The target was an AsnC family protein from Roseovarius.

Target sequence: MRCVFVNIRCKPGTSYRVAEEIALREIHSELYSTSGPFDLLLKLYVPEPEDVGHYINEHLLDIEGIERTETTLTFKAF

Starting minibinder sequence: DSNEITVLLDEEYELELNGREIEVNAVVVRKGGKLIAMFTVRSDVSNKDIEELEEFAPILMEEVAEQQ

All structures and binding outcomes here were predicted by computation, and none was measured.

## Mutant 1

I36→A/V41→L/A57→R ranked worse than the starting design, the first incumbent. Binder V41, on strand 3, had formed a backbone hydrogen bond with target T71, while I36 on that strand grazed target F75 and A57 on helix 1 packed against it. The mutant could not be placed confidently on the target, and no single substitution could be blamed.

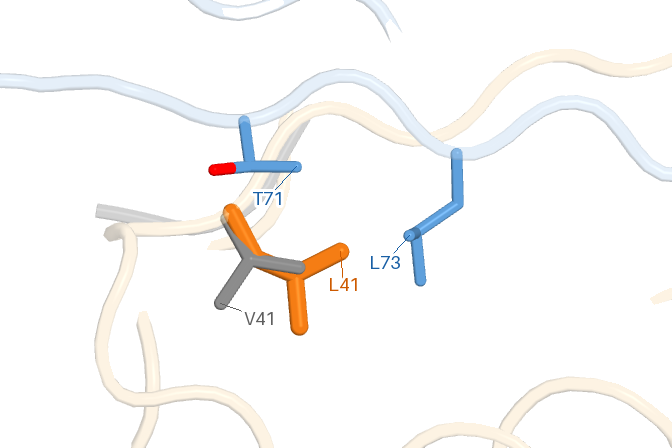
Binder V41→L beside target T71 and L73, with the old side chain gray, the new one orange and target residues blue. Throughout, dashed lines are the polar contacts of just the one model drawn; the text goes by what most predictions agree on, which may be fewer bonds.

## Mutant 2

D1→G/T6→V/F39→A was predicted to be harmful. Binder D1 and T6 had no steady target contact, but F39 on strand 3 had paired with the backbone of target L73 and rested against target F75. No reliable complex emerged, plausibly because alanine was too small to replace the ring's hydrophobic packing.

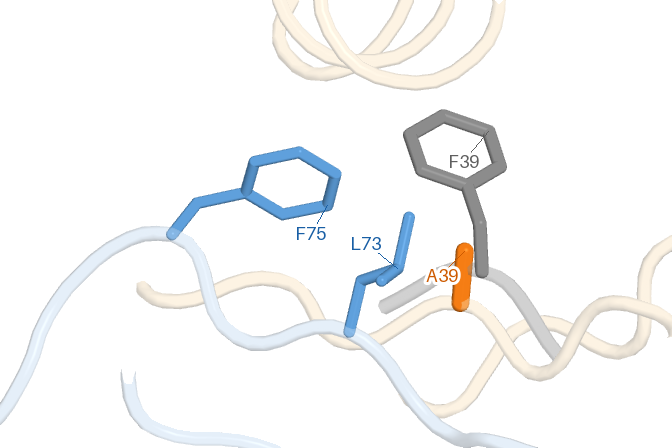
Binder F39→A with target L73 and F75.

## Mutant 3

K34→I/D44→V/N47→I was predicted to bind worse. Binder K34 and D44 had only brushed the target, whereas N47 on helix 1 had hydrogen-bonded with target E50, D51 and V52. Isoleucine lacks the amide that bonded to the target backbone, which may explain why the mutant's placement was uncertain.

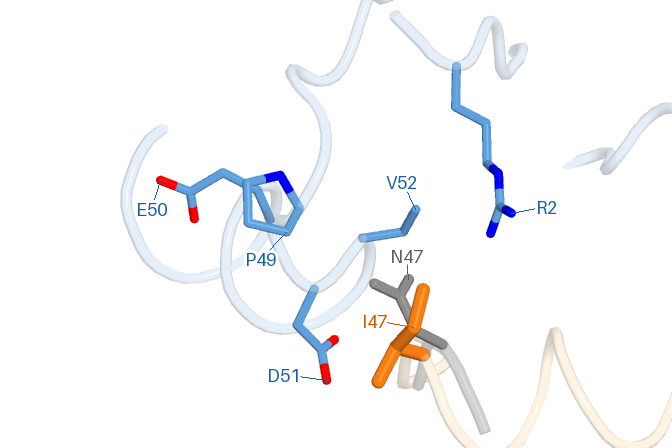
Binder N47→I near target E50, D51 and V52.

## Mutant 4

V41→L/I50→M ranked about level with the incumbent and was not kept. Binder L41 retained the backbone bond to target T71 and added packing on target L73, which binder V45 also reached. On helix 1, M50 still touched target R2, V52 and L73 but lost F75. These gains and losses may have offset each other.

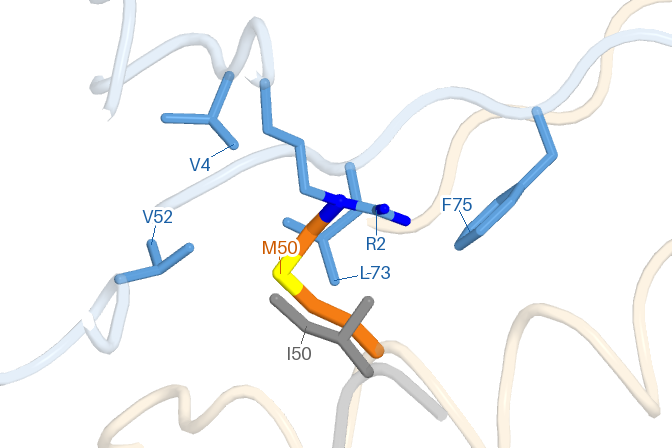
Binder I50→M among target R2, V52, L73 and F75.

## Mutant 5

I36→S/A37→V/V41→N was computed to be unfavorable. Binder A37 and V41, on strand 3, had paired with the backbones of target F75 and T71, and the mutant had no dependable binding geometry. Since the new residues could in principle make the same backbone bonds, side-chain bulk or polarity was the likelier cause.

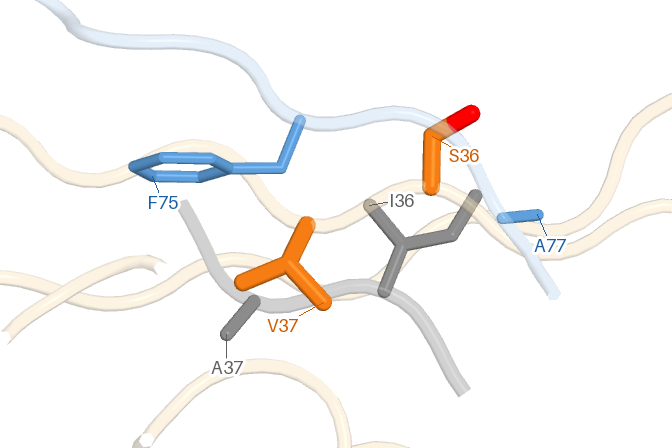
Binder I36→S/A37→V beside target F75 and A77.

## Mutant 6

With A37→I/R42→H/N47→V, the design ranked worse. Binder A37 had paired with target F75, loop residue R42 had packed on target E70, and N47 had bonded to target E50 through V52. The modelled complex was too uncertain to interpret, though crowding at binder position 37 and loss of the amide at 47 were both possible causes.

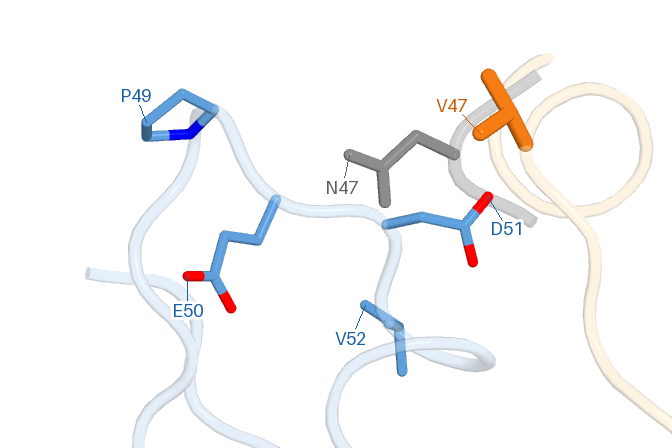
Binder N47→V near target P49, E50, D51 and V52.

## Mutant 7

V41→S/I50→L was predicted to destabilize the complex. Binder V41 had paired with target T71, and I50 had nestled among target R2, V52, L73 and F75. No trustworthy arrangement was found. Serine may have removed useful hydrophobic surface, but its effect could not be separated from leucine's different branching.

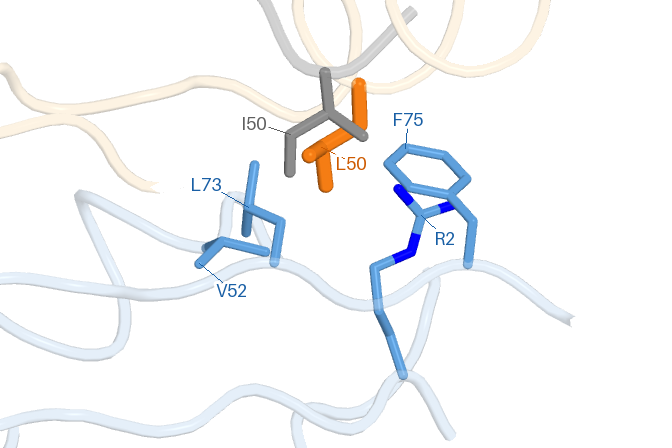
Binder I50→L among target R2, V52, L73 and F75.

## Mutant 8

T40→F/V41→Q ranked below the incumbent. On strand 3, binder T40 had packed on target E70 and hydrogen-bonded to target T72. Phenylalanine removed its hydroxyl, and glutamine put a polar group at the position paired with target T71. Either could have mattered, as the mutant could not be positioned with confidence.

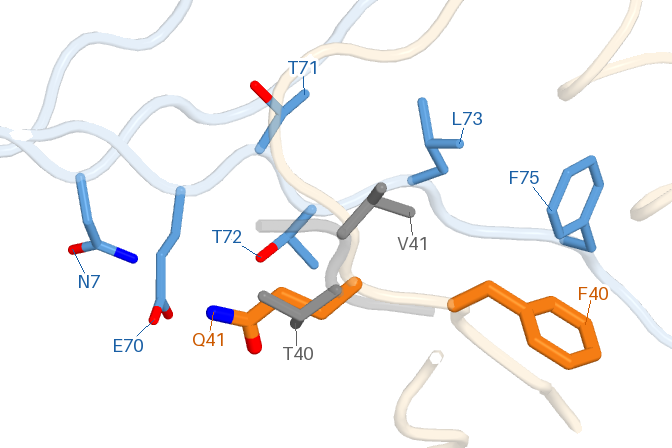
Binder T40→F/V41→Q, overlaid on the earlier design's pose, with target E70, T71, T72 and L73.

## Mutant 9

I50→V/P58→Q was predicted to bind far better and became the incumbent. Binder P58 on helix 1 had made no steady contact, whereas Q58 hydrogen-bonded to the backbones of target K76 and F78 and packed on F78. The smaller binder V50 kept target L73 and F75 but released R2 and V52.

Elsewhere, binder V41 gained packing on target T71 and binder M61 on target F75. Binder M38 lost its packing on target T74, and binder E54 its salt bridge to target R2. Glutamine's hold on the target's C-terminal end, perhaps helped by removing a helical proline, was the likeliest source of the gain, although neither substitution was tried alone.

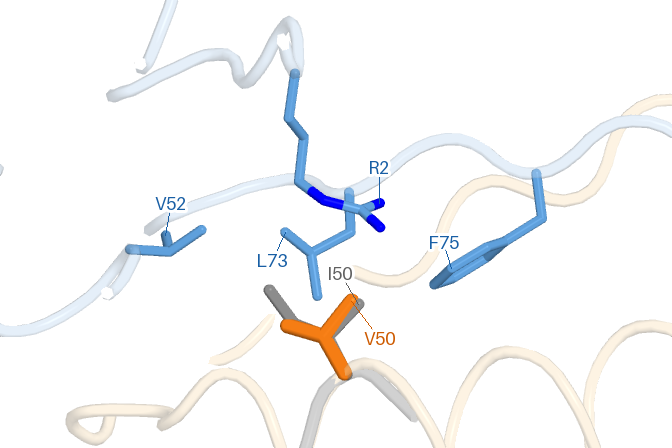
Binder I50→V with target R2, V52, L73 and F75.

## Mutant 10

F39→I/Q58→L/M61→A ranked worse than the new incumbent. Binder I39 preserved the contacts with target L73 and F75. Binder L58 still packed on target F78 but lacked glutamine's hydrogen bonds, and A61 touched target F78 where methionine had covered F75, K76 and A77. A bond from binder D44 to target N57 also disappeared. The contacts pointed mainly to the helix substitutions.

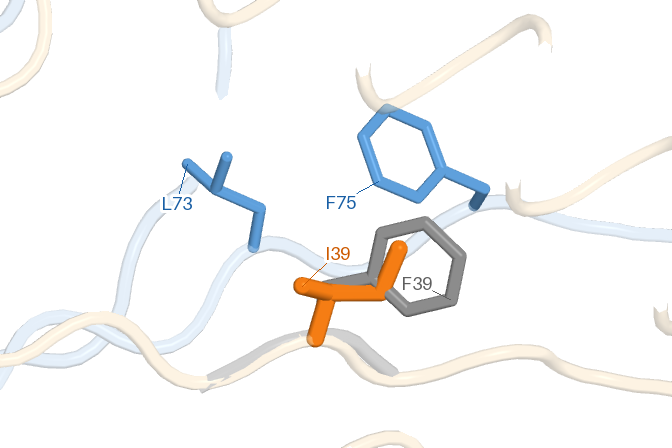
Binder F39→I beside target L73 and F75.

## Mutant 11

I36→N/A37→M was computed to be strongly unfavorable. Binder I36 had lightly touched target F75 and K76, next to the backbone pairing of binder A37 with F75. The mutant had no credible placement. Methionine may have crowded the paired strands, or asparagine may have disturbed the binder's own fold.

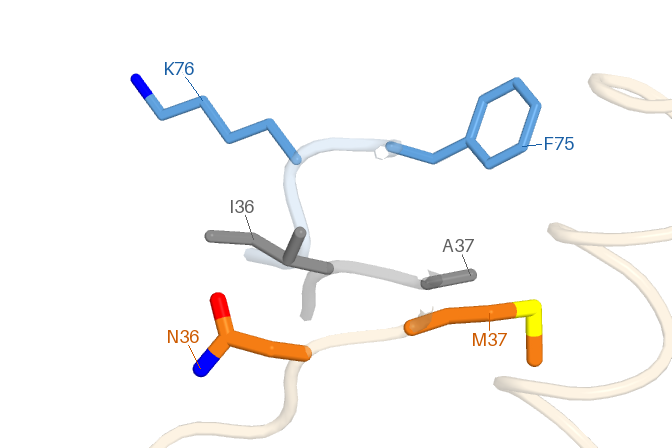
Binder I36→N/A37→M near target F75 and K76.

## Mutant 12

F39→I/L53→M/E62→A was predicted to be harmless but no improvement, so the incumbent stayed. Binder I39 kept its backbone bond and packing, while M53 on helix 1 reached target L73 as well as F75. Binder position 62 made no steady contact either way, and V41 lost its packing on target T71. An aromatic ring at binder position 39 thus appeared dispensable here.

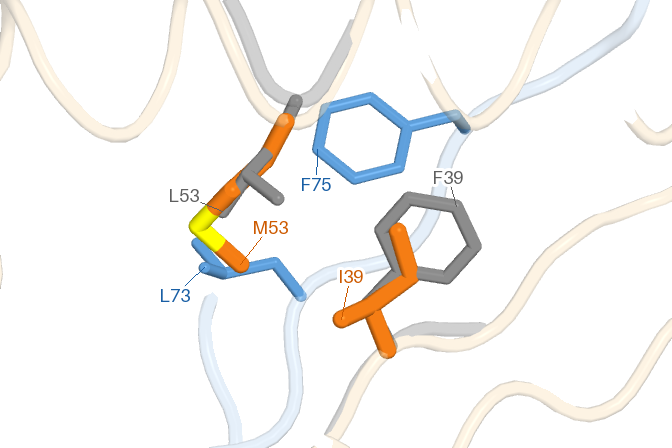
Binder F39→I/L53→M with target L73 and F75.

## Mutant 13

I36→T/M38→L/M61→A ranked far worse. Binder T36 remained marginal to the interface, and L38 gained packing on target T72 and T74. However, binder A61 kept only target A77, losing F75 and K76, and the unchanged binder Q58 lost its bonds to target K76 and F78. The long methionine may have helped seat the helix against the target's tail.

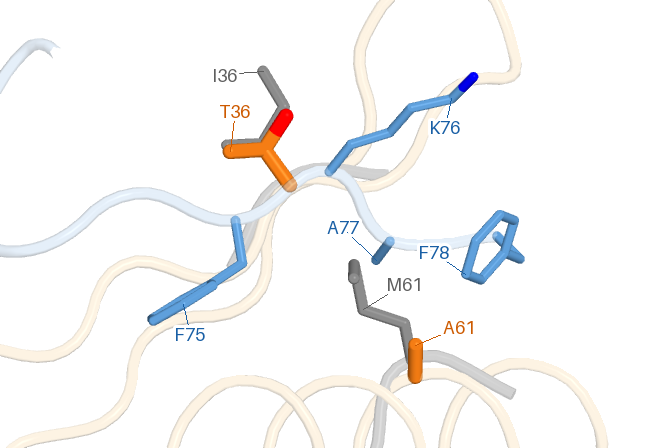
Binder I36→T/M61→A near target F75, K76, A77 and F78.

## Mutant 14

Predicted binding was far worse with I36→Y/A37→W/F39→L. Binder A37 and F39 had paired with target F75 and L73, but no convincing complex remained. Bulky aromatics may have obstructed that pairing, consistent with the earlier mutants that enlarged binder position 37.

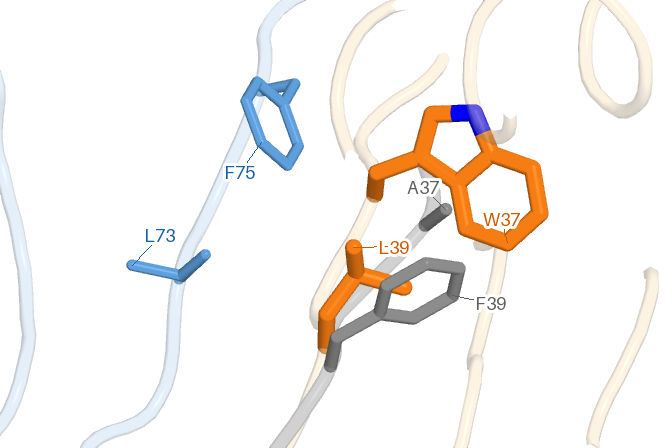
Binder A37→W/F39→L beside target L73 and F75.

## Mutant 15

M38→L/F39→L/E62→A was predicted to be helpful and was carried forward. Binder L38 packed on target T72 and T74, which methionine had only skimmed. Binder L39 preserved the contacts with target L73 and F75, and A62 had no steady partner.

In the loop after strand 3, binder S43 gained packing on target I56 and hydrogen bonds to target T69 and T71. Packing by binder V41 on target T71 and by binder R42 on target E70 was lost, as was binder D44's bond to target N57. Branched leucine at 38 may have suited the threonine methyl groups, though it had not rescued mutant 13.

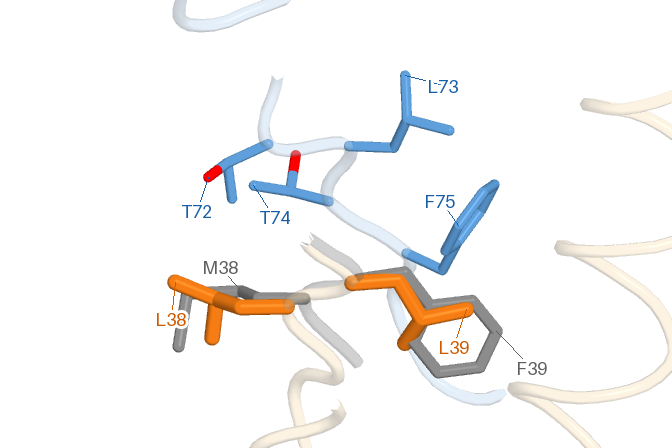
Binder M38→L/F39→L along target T72, L73, T74 and F75.

## Mutant 16

D1→G/L39→F/V50→I ranked better and replaced the incumbent. Binder G1, like the aspartate, had no steady contact, and the restored F39 had the same partners as leucine. The restored binder I50 reached target V52 in addition to L73 and F75, and binder L53 gained packing on F75. Fuller hydrophobic packing was a plausible explanation, which also suggested that valine had not driven the gain in mutant 9.

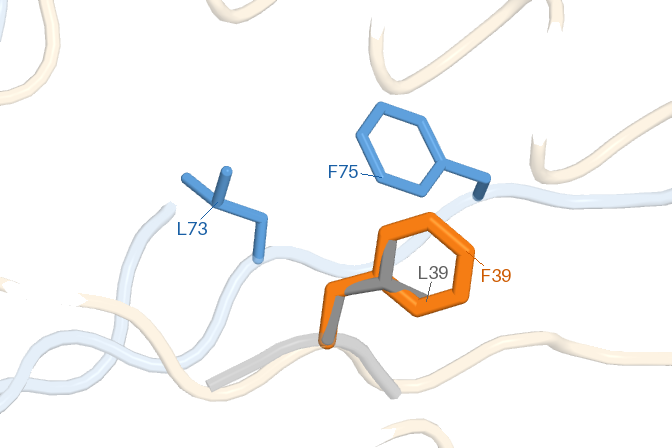
Binder L39→F with target L73 and F75.

## Mutant 17

L35→M/T40→N/V41→A was predicted to destabilize the complex greatly. Binder M35 kept the backbone bond to target A77, and N40 still engaged target E70 and T72. Binder A41 paired with target T71 but no longer packed on L73. Farther away, binder Q58 lost its bond to target F78 and M61 its packing on target F75. Strand pairing alone seemed insufficient without these side-chain contacts.

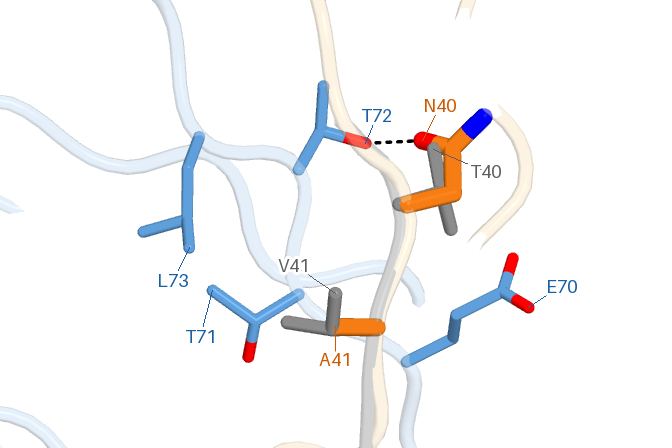
Binder T40→N/V41→A along target E70, T71, T72 and L73.

## Mutant 18

I36→T/F39→I/S43→E was predicted to bind worse. Contacts at binder positions 36 and 39 changed little, but E43 lost serine's hydrogen bonds to target T69 and T71 and its packing on target I56. Binder R42 gained packing and a salt bridge with target E70 while approaching the like-charged target R68. Glutamate probably fitted poorly where a small hydroxyl had served.

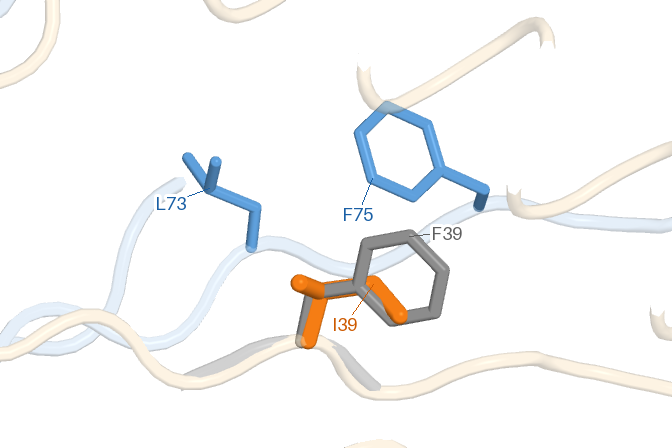
Binder F39→I near target L73 and F75.

## The final design and the target's preferences

Mutant 16 was the best design overall and ranked far better than the start, with a confidently predicted interface. Its net substitutions were D1→G/M38→L/P58→Q/E62→A.

Final sequence: GSNEITVLLDEEYELELNGREIEVNAVVVRKGGKLIALFTVRSDVSNKDIEELEEFAQILMAEVAEQQ

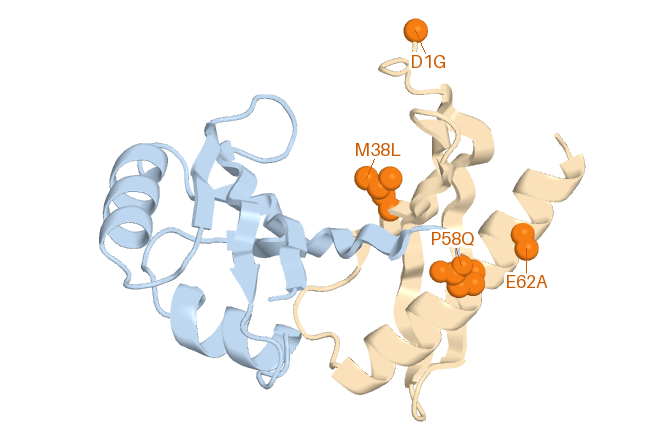
The whole final complex, with the target pale blue, the binder pale orange and side chains that differ from the start as orange spheres.

The predictions favored a binder strand paired with the target's C-terminal stretch, with binder L35, A37, F39 and V41 bonded to the backbones of target A77, F75, L73 and T71. Hydrophobic side chains at binder positions 39, 41, 50 and 53 covered target L73 and F75. Binder position 39 tolerated leucine or isoleucine in some combinations and 41 tolerated leucine, but the best design carried F39, V41 and I50. Binder L38 added packing on target T72 and T74.

The favored polar contacts lay mostly at either end of this strand. At one end, binder S43 bonded to target T69 and T71, and binder N47 to target E50 through V52. At the other, binder Q58 bonded to the backbones of target K76 and F78, beside the long hydrophobic side chain of binder M61.

The predictions disfavored binders that replaced I36, enlarged A37, put alanine at 39 or 61, made 41 small or polar, or gave up the hydrogen-bonding side chains of S43, N47 or Q58. The faint contacts of I36 did not explain its pattern. Because substitutions always came in groups, each of these preferences remained an inference.